**Scientist:** The target is a YqcC-like domain-containing protein from Vibrio. Its site combines helices and loops, with prolines, aromatic side chains and an arginine. The binder is a nanobody, and numbering runs sequentially along each chain, without an antibody scheme.

Target: MSRTLQLHCVLQQLEAELRRCQLWQSQPPSAQALSSQEPFAIDTLAPHEWLQWVFMPRMLALIEAEAPLPRGFALTPYFEEVWKDTPSHQPLLVLVMDIDRVCA

Starting binder: EVQLVESGGGLVQPGGSLRLSCAASGFIFAISLMSWVRQAPGKGLEWIGTIYIQGYVNYNPSLKSLVTISRDNSKNTLYLQMNSLRAEDTATYYCAANADDGGSIFGGAEEYWGQGTTVTVSS

Predicted complex (target, then binder):
Amino acid sequence: MSRTLQLHCVLQQLEAELRRCQLWQSQPPSAQALSSQEPFAIDTLAPHEWLQWVFMPRMLALIEAEAPLPRGFALTPYFEEVWKDTPSHQPLLVLVMDIDRVCA
Amino acid sequence: EVQLVESGGGLVQPGGSLRLSCAASGFIFAISLMSWVRQAPGKGLEWIGTIYIQGYVNYNPSLKSLVTISRDNSKNTLYLQMNSLRAEDTATYYCAANADDGGSIFGGAEEYWGQGTTVTVSS
Repeated sequence: MSRTLQLHCVLQQLEAELRRCQLWQSQPPSAQALSSQEPFAIDTLAPHEWLQWVFMPRMLALIEAEAPLPRGFALTPYFEEVWKDTPSHQPLLVLVMDIDRVCA
Repeated sequence: EVQLVESGGGLVQPGGSLRLSCAASGFIFAISLMSWVRQAPGKGLEWIGTIYIQGYVNYNPSLKSLVTISRDNSKNTLYLQMNSLRAEDTATYYCAANADDGGSIFGGAEEYWGQGTTVTVSS
């Protein structure tokens, strides 16, 4: 089945899990925070904020626009490290790993 | 090449309304943060608001009741609706973008500015 359909499904599950973990925010970070030039916006955003406000909206907008999806990136190493001592985030890490597999 | 072209400025009477447009090209508009900023003569830059890719708008609290920011992704166009204009709203209005070409998953694109469109509020 299409990579786009698989990615859209995983993103829906990721939103649901972020909400379940009470990490989903109603207010966006500042424009300056969202304009970070650092990978994962590590200087301005928490890992779950980068997912909600940068990565997921970007992928969904590309899907909507029927634009080419990025391939060959690796989210897992970063999220494994930042959540290594946070067992409650393990379901989120599984979904991050699924994203890497779908976009391999 | 990233291009931002503001239009719709001009002379308007106090209490009037005006809609500014910003036509964008050279990047993927739908995934880019867009902002309006203004500069009154002899003054510093004043941020008006930023519209996010999911449609949420964060406004300058002092201007929130006077302005509405919207976007039309099908036309690659950003809008600023201004109502109940006053002489102190006389300014050059700039469109700014964190232009994104879709090549990186990290975001954080470079900031680009248009050349501005001038609004004069005078009776």

**Colleague:** Both the structures and the changes in binding are computed, not measured.

**Scientist:** The first step is D100N. In the binder's CDR3 loop, Asp100 forms a salt bridge with target Arg58. What happens?

**Colleague:** Predicted binding is far weaker, with no reliable bound arrangement. The amide probably gives up the charge pairing without offering anything in return. The start remains the working design.

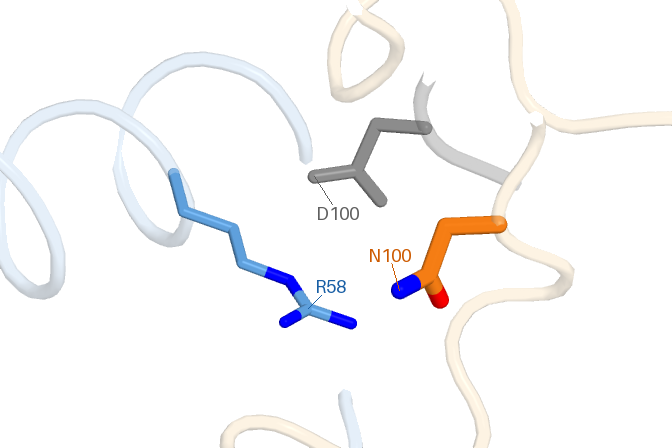
D100N beside target Arg58, with the old side chain gray, the new one orange and target residues blue. These views use one predicted model apiece and draw its polar contacts as dashes; the description keeps to bonds found in a majority of the models.

**Scientist:** And I53P/E110R? Ile53 in CDR2 rests against target Pro57, while Glu110 in CDR3 has no consistent contact.

**Colleague:** The pair comes out far behind in the prediction, and its placement is uncertain. Proline may distort CDR2, but the charge reversal could also contribute.

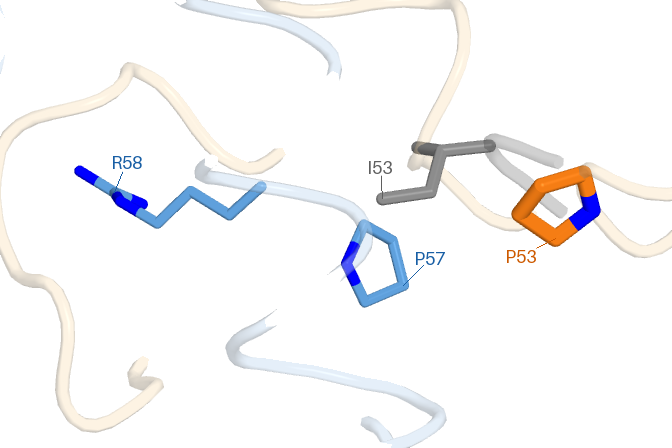
I53P near target Pro57 and Arg58.

**Scientist:** What about G103Y, where the CDR3 glycine only grazes target Arg58?

**Colleague:** It is predicted to weaken binding. No dependable pose emerges; perhaps the loop needs glycine's small size or flexibility here.

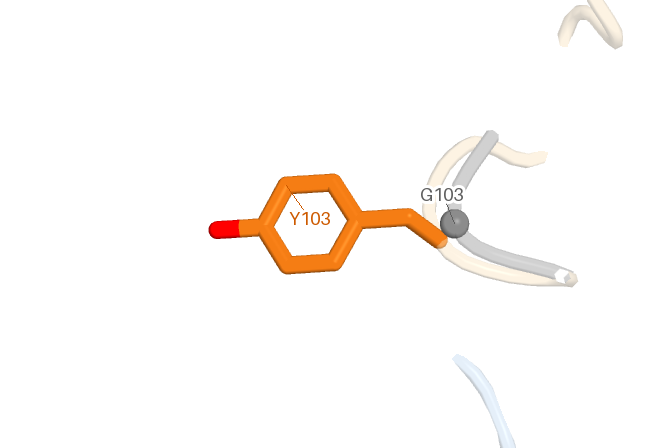
G103Y, with no target residue close enough to draw.

**Scientist:** Next is I31Y/G102E. Ile31 in CDR1 contacts target Arg58, Ala61 and Leu62, and Gly102 in CDR3 brushes that arginine.

**Colleague:** This variant is predicted to bind much more weakly and cannot be placed reliably. Tyrosine may crowd the target helix, or glutamate may disturb CDR3.

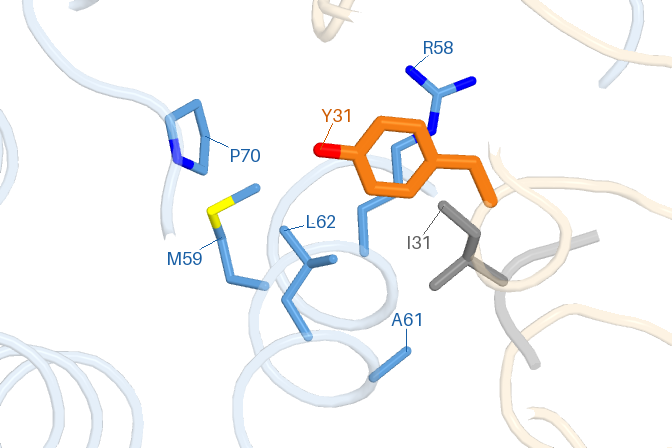
I31Y with target Arg58, Ala61 and Leu62.

**Scientist:** How does I105T fare? Ile105 in CDR3 lies against target Phe55, Pro70 and Phe73.

**Colleague:** Predicted binding is much weaker, without a trustworthy pose. Threonine is branched like isoleucine but smaller and polar, which probably suits this hydrophobic patch poorly.

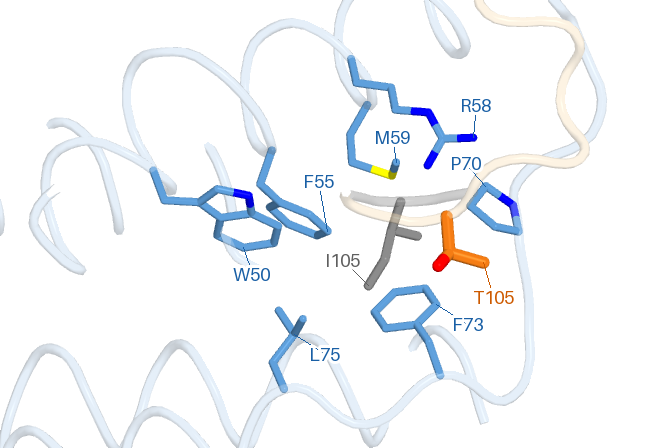
I105T among target Phe55, Pro70 and Phe73.

**Scientist:** Take N58E/A109S. The binder's Asn58 in CDR2 has no lasting contact, and Ala109 in CDR3 skims target Gln37.

**Colleague:** Predicted binding is stronger, and this becomes the working design. Binder Glu58 and Tyr52 now meet target Ala31, while Ser109 has no regular partner. Binder Ile28 reaches target Leu62 and Ile53 reaches target Arg58, though contacts with target Pro28 and Pro29 are lost. The gain may reflect this redistribution, and neither mutation can be credited alone.

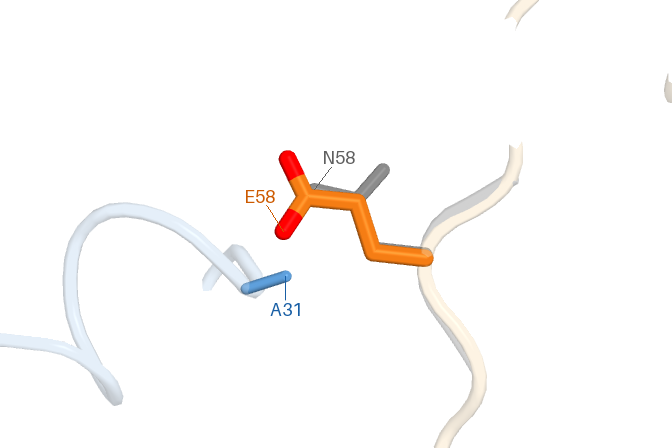
N58E near target Ala31, with the old binder laid onto the new pose.

**Scientist:** From there, what does I31Y/Y52F do? Ile31 touches target Arg58 and Leu62, and Tyr52 in CDR2 touches target Ala31.

**Colleague:** It is predicted to weaken binding greatly, leaving the pose unresolved. Both variants containing I31Y fare badly, which suggests crowding there without isolating it.

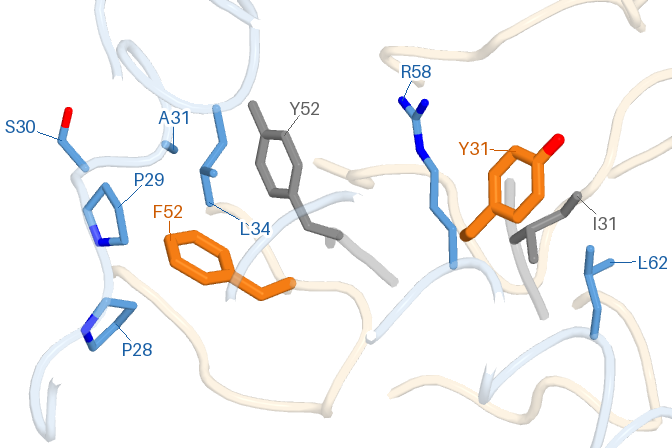
I31Y/Y52F with target Ala31, Arg58 and Leu62.

**Scientist:** And G102W/G103I? Gly102 lightly touches target Arg58, Pro68 and Pro70, and Gly103 just reaches that last proline.

**Colleague:** That comes out far behind in the prediction, with no convincing placement. Two bulky side chains may prevent the turn that the glycines allow.

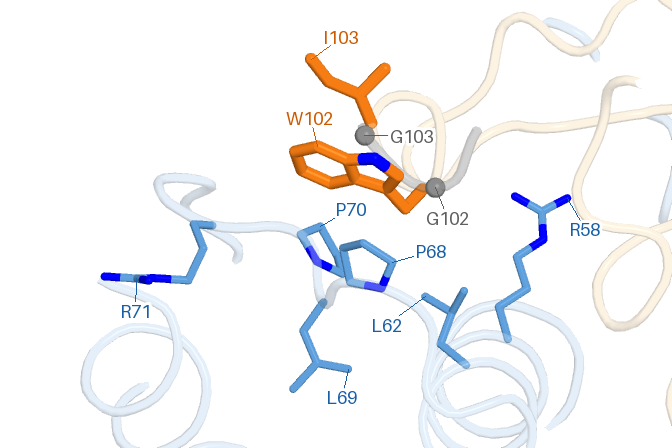
G102W/G103I near target Arg58, Pro68 and Pro70.

**Scientist:** Consider D100R/S104N. Asp100 has its salt bridge to target Arg58, and the backbone of Ser104 in CDR3 hydrogen-bonds to the same residue.

**Colleague:** Predicted binding is weaker. In a shifted pose, Arg100 hydrogen-bonds to the backbone of target Leu34 but lies against target Arg58, which Asn104 hardly reaches. Repulsion between the positive charges is a plausible cost, as is the lost backbone bond.

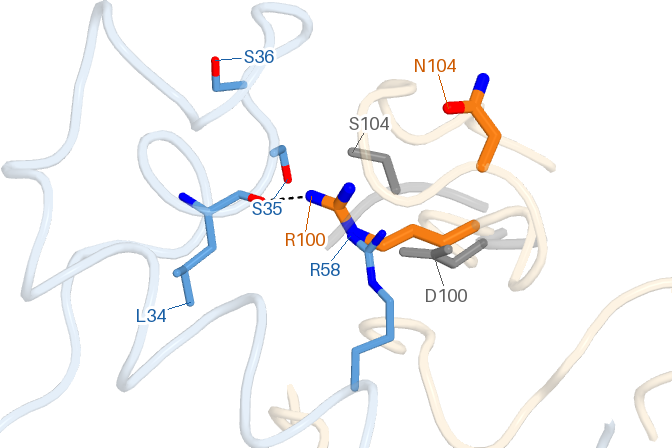
D100R/S104N near target Leu34 and Arg58, with the old binder laid onto the new pose.

**Scientist:** What of I105G/F106I? Ile105 covers target Phe55, Pro70 and Phe73, and its neighbour Phe106 meets target Pro39, Phe40 and Trp50.

**Colleague:** The variant is predicted to bind far more weakly, and its pose is uncertain. Shrinking both side chains probably removes much of the loop's hydrophobic anchor.

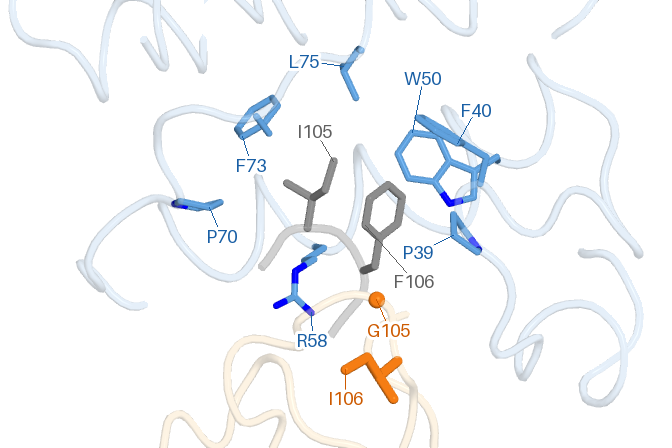
I105G/F106I laid onto the earlier design's pose, near target Phe40, Trp50 and Phe73.

**Scientist:** How about S104W alone, at the serine whose backbone bonds to target Arg58?

**Colleague:** It is predicted to weaken binding sharply. Without a reliable pose, contacts cannot explain this, though tryptophan's double ring may be hard to accommodate.

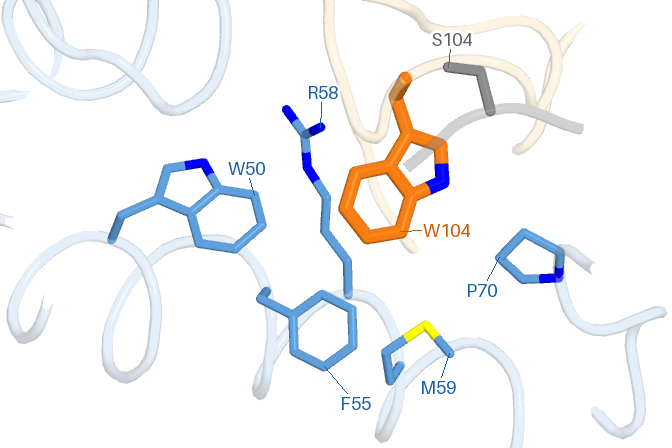
S104W with target Trp50, Phe55 and Arg58.

**Scientist:** Then Y52E/I105M, where Tyr52 touches target Ala31 and Ile105 meets target Phe55, Pro70 and Phe73?

**Colleague:** It comes out behind in the prediction. The binder shifts, bringing Glu52 against target Leu34. Met105 keeps target Phe55 and Pro70 and adds Arg58 and Met59, but loses Phe73. Hydrogen bonds from binder Gln54 and Ser104 also disappear, so the new contacts apparently fail to cover the losses.

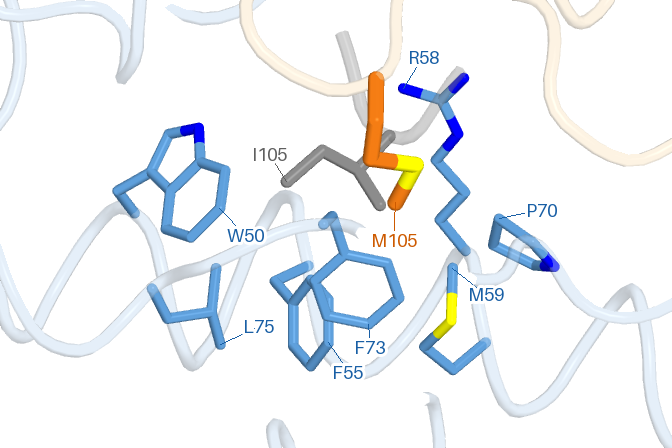
I105M among target Phe55, Met59, Pro70 and Phe73.

**Scientist:** What happens with S104Y/I105F? Ser104 has its backbone bond to target Arg58, and Ile105 occupies that same hydrophobic patch.

**Colleague:** Predicted binding is about the same, so the working design stays. The pose moves, with Tyr104 grazing target Arg58 and Phe105 contacting target Arg58, Met59 and Pro70. New packing against target Pro28, Ala31 and Leu34 may offset what is lost.

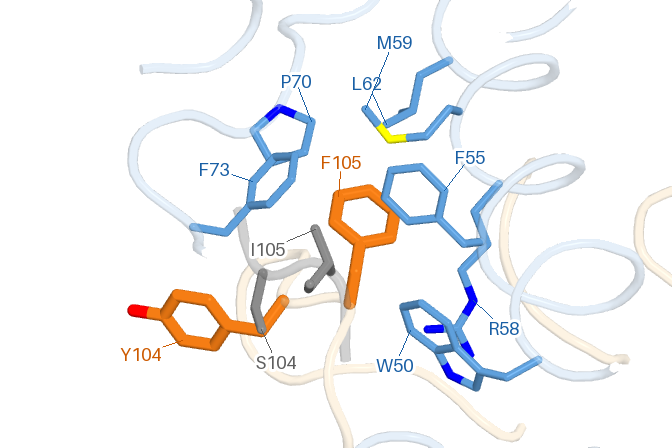
S104Y/I105F near target Arg58, Met59 and Pro70.

**Scientist:** And I31D/G102I? Ile31 lies against target Arg58 and Leu62, while Gly102 skims target Arg58, Pro68 and Pro70.

**Colleague:** Predicted binding is far weaker, with no settled placement. Aspartate may be a poor substitute for nonpolar packing even beside an arginine, and isoleucine may strain CDR3.

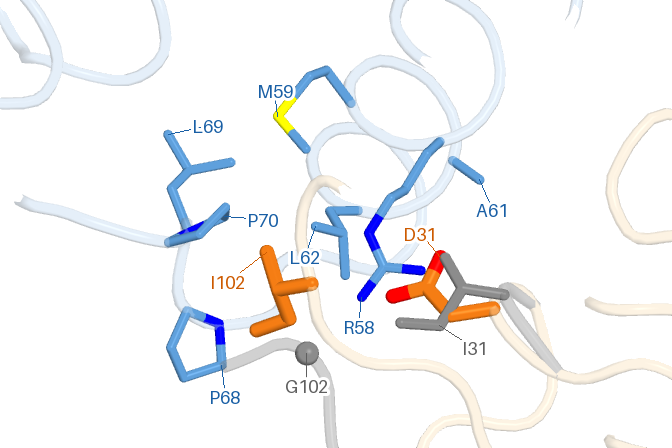
I31D/G102I laid onto the earlier design's pose, near target Arg58, Leu62 and Pro70.

**Scientist:** What does D100P do, replacing the aspartate paired with target Arg58?

**Colleague:** It is predicted to bind far more tightly and becomes the working design. Pro100 rests against that arginine and the pose shifts. Binder Leu33, Thr50 and Tyr52 gain packing with target Leu34, Ala31 and Pro28, respectively, while some contacts go, including Gln54's bond to the backbone of target Trp53. Proline may hold CDR3 in a favorable shape, as asparagine presumably cannot, making the salt bridge dispensable.

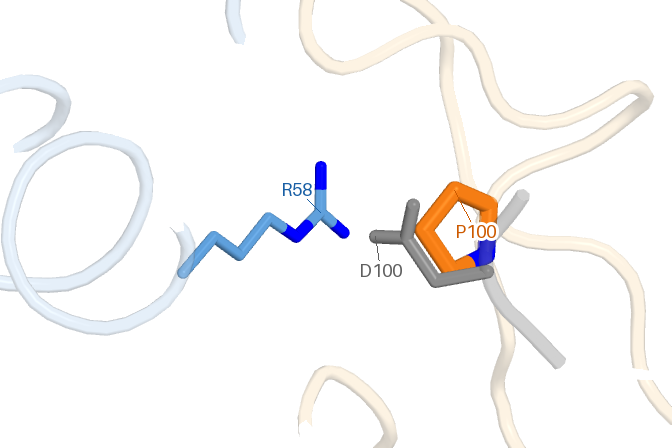
D100P beside target Arg58, with the old binder laid onto the new pose.

**Scientist:** Next comes S104G/G108T. Ser104 now only brushes target Arg58, and Gly108 skirts the target loop from Ser36 to Pro39.

**Colleague:** The prediction puts it far behind. Gly104 still grazes the arginine and Thr108 meets target Gln37. Despite some added packing, binder Glu58 loses its bond to the backbone of target Ala31, and Ile105 loses target Phe73. These changes do not clearly explain so large a drop.

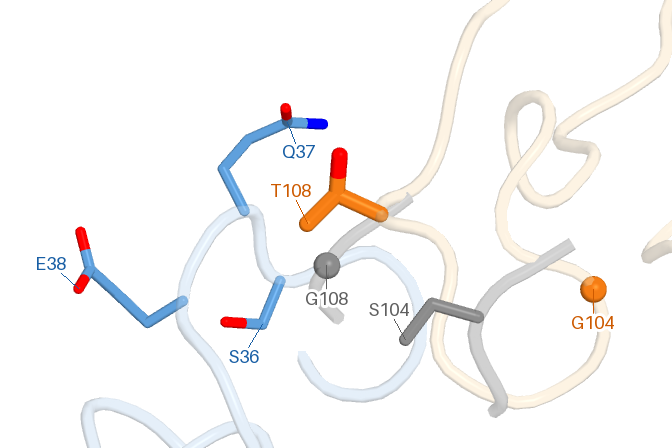
S104G/G108T with target Ser36, Gln37 and Glu38.

**Scientist:** How about Y52D/I53P? Tyr52 contacts target Pro28, Ala31 and Leu34 and hydrogen-bonds to the target backbone at Pro29 and Ala31. Ile53 touches target Pro57.

**Colleague:** This is predicted to bind much more weakly, with no credible pose. Losing the ring, constraining the backbone, or both may undo CDR2's fit.

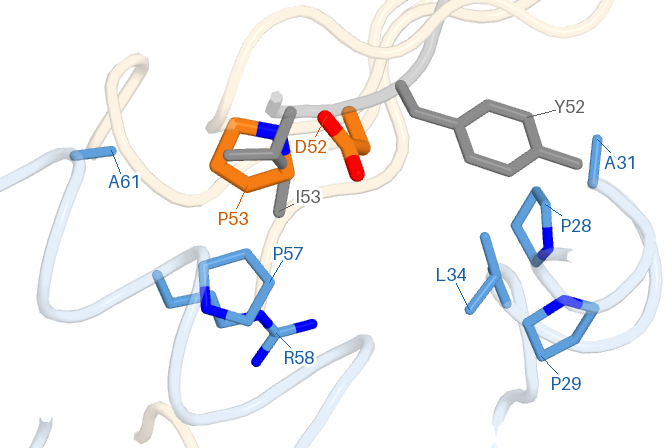
Y52D/I53P near target Pro28, Ala31, Leu34 and Pro57.

**Scientist:** And A30V/F106M? Ala30 in CDR1 just reaches target Ala61. Phe106 contacts target Phe40, Trp50, Phe73 and Leu75, with a backbone-to-backbone hydrogen bond to Phe40.

**Colleague:** The pair comes out ahead in the prediction and is carried forward. Val30 sits against target Ala61 and Ala65. Met106 keeps the old contacts except target Trp50, and Ile105 adds target Arg58. Valine may fill space beside the helix while methionine adapts to the patch, but their contributions cannot be separated.

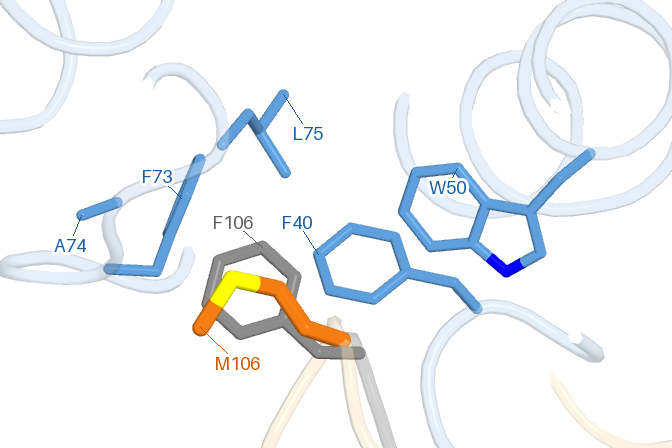
F106M among target Phe40, Trp50, Phe73 and Leu75.

**Scientist:** What about Y52F/S109Y? Tyr52 has its packing and hydrogen bonds around target Pro28 to Leu34, and Ser109 pairs backbones with target Ser36.

**Colleague:** Predicted binding is essentially unchanged, and the mutations are not kept. Phe52 retains the packing but loses the hydrogen bonds. Tyr109 keeps the backbone pairing and adds target Leu34, Ser35 and Arg58, hydrogen-bonding to the arginine. Gains and losses may cancel.

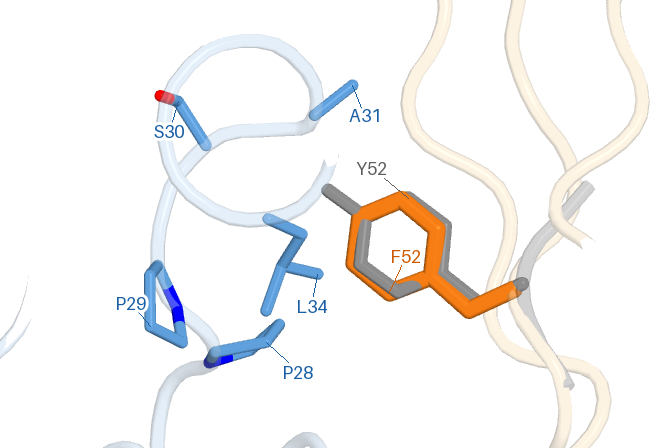
Y52F with target Pro28, Pro29, Ala31 and Leu34.

**Scientist:** Which design is best overall?

**Colleague:** The one carrying A30V/N58E/D100P/F106M/A109S. It is predicted to bind far more tightly than the start, with a confidently modelled interface.

Its sequence: EVQLVESGGGLVQPGGSLRLSCAASGFIFVISLMSWVRQAPGKGLEWIGTIYIQGYVEYNPSLKSLVTISRDNSKNTLYLQMNSLRAEDTATYYCAANAPDGGSIMGGSEEYWGQGTTVTVSS

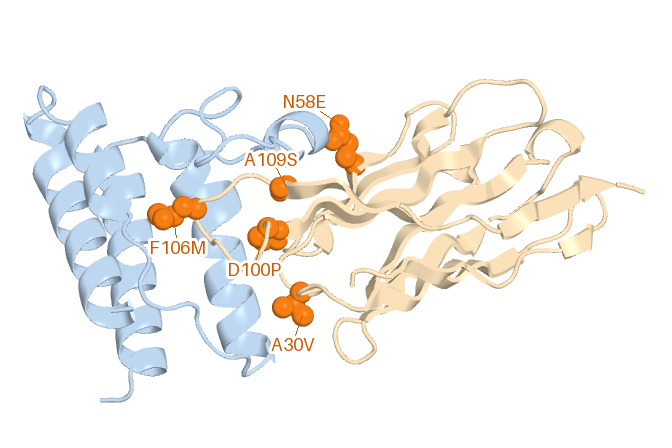
The whole final complex, with the target pale blue, the binder pale orange and side chains that differ from the start as orange spheres.

**Scientist:** So what does this target want from a binder?

**Colleague:** The predictions favor sizeable hydrophobic side chains at binder positions 105 and 106, against target Phe40, Phe55, Pro70, Phe73 and Leu75. Beside target Arg58, they prefer proline at binder position 100 even to a salt bridge. Binder Val30, Ile31 and Ile53 supply compact nonpolar contacts along the target helix from Pro57 to Ala65. Around target Pro28 to Leu34, the favored binder has an aromatic ring at 52, with Glu58 bonding to the target backbone.

The predictions disfavor asparagine at binder position 100, tyrosine at 103, tryptophan at 104 and threonine at 105. Less certainly, because the mutations come in pairs, they also argue against replacing Gly102 or Gly108, and against tyrosine or aspartate at 31, acids at 52, proline at 53 and arginine at 100.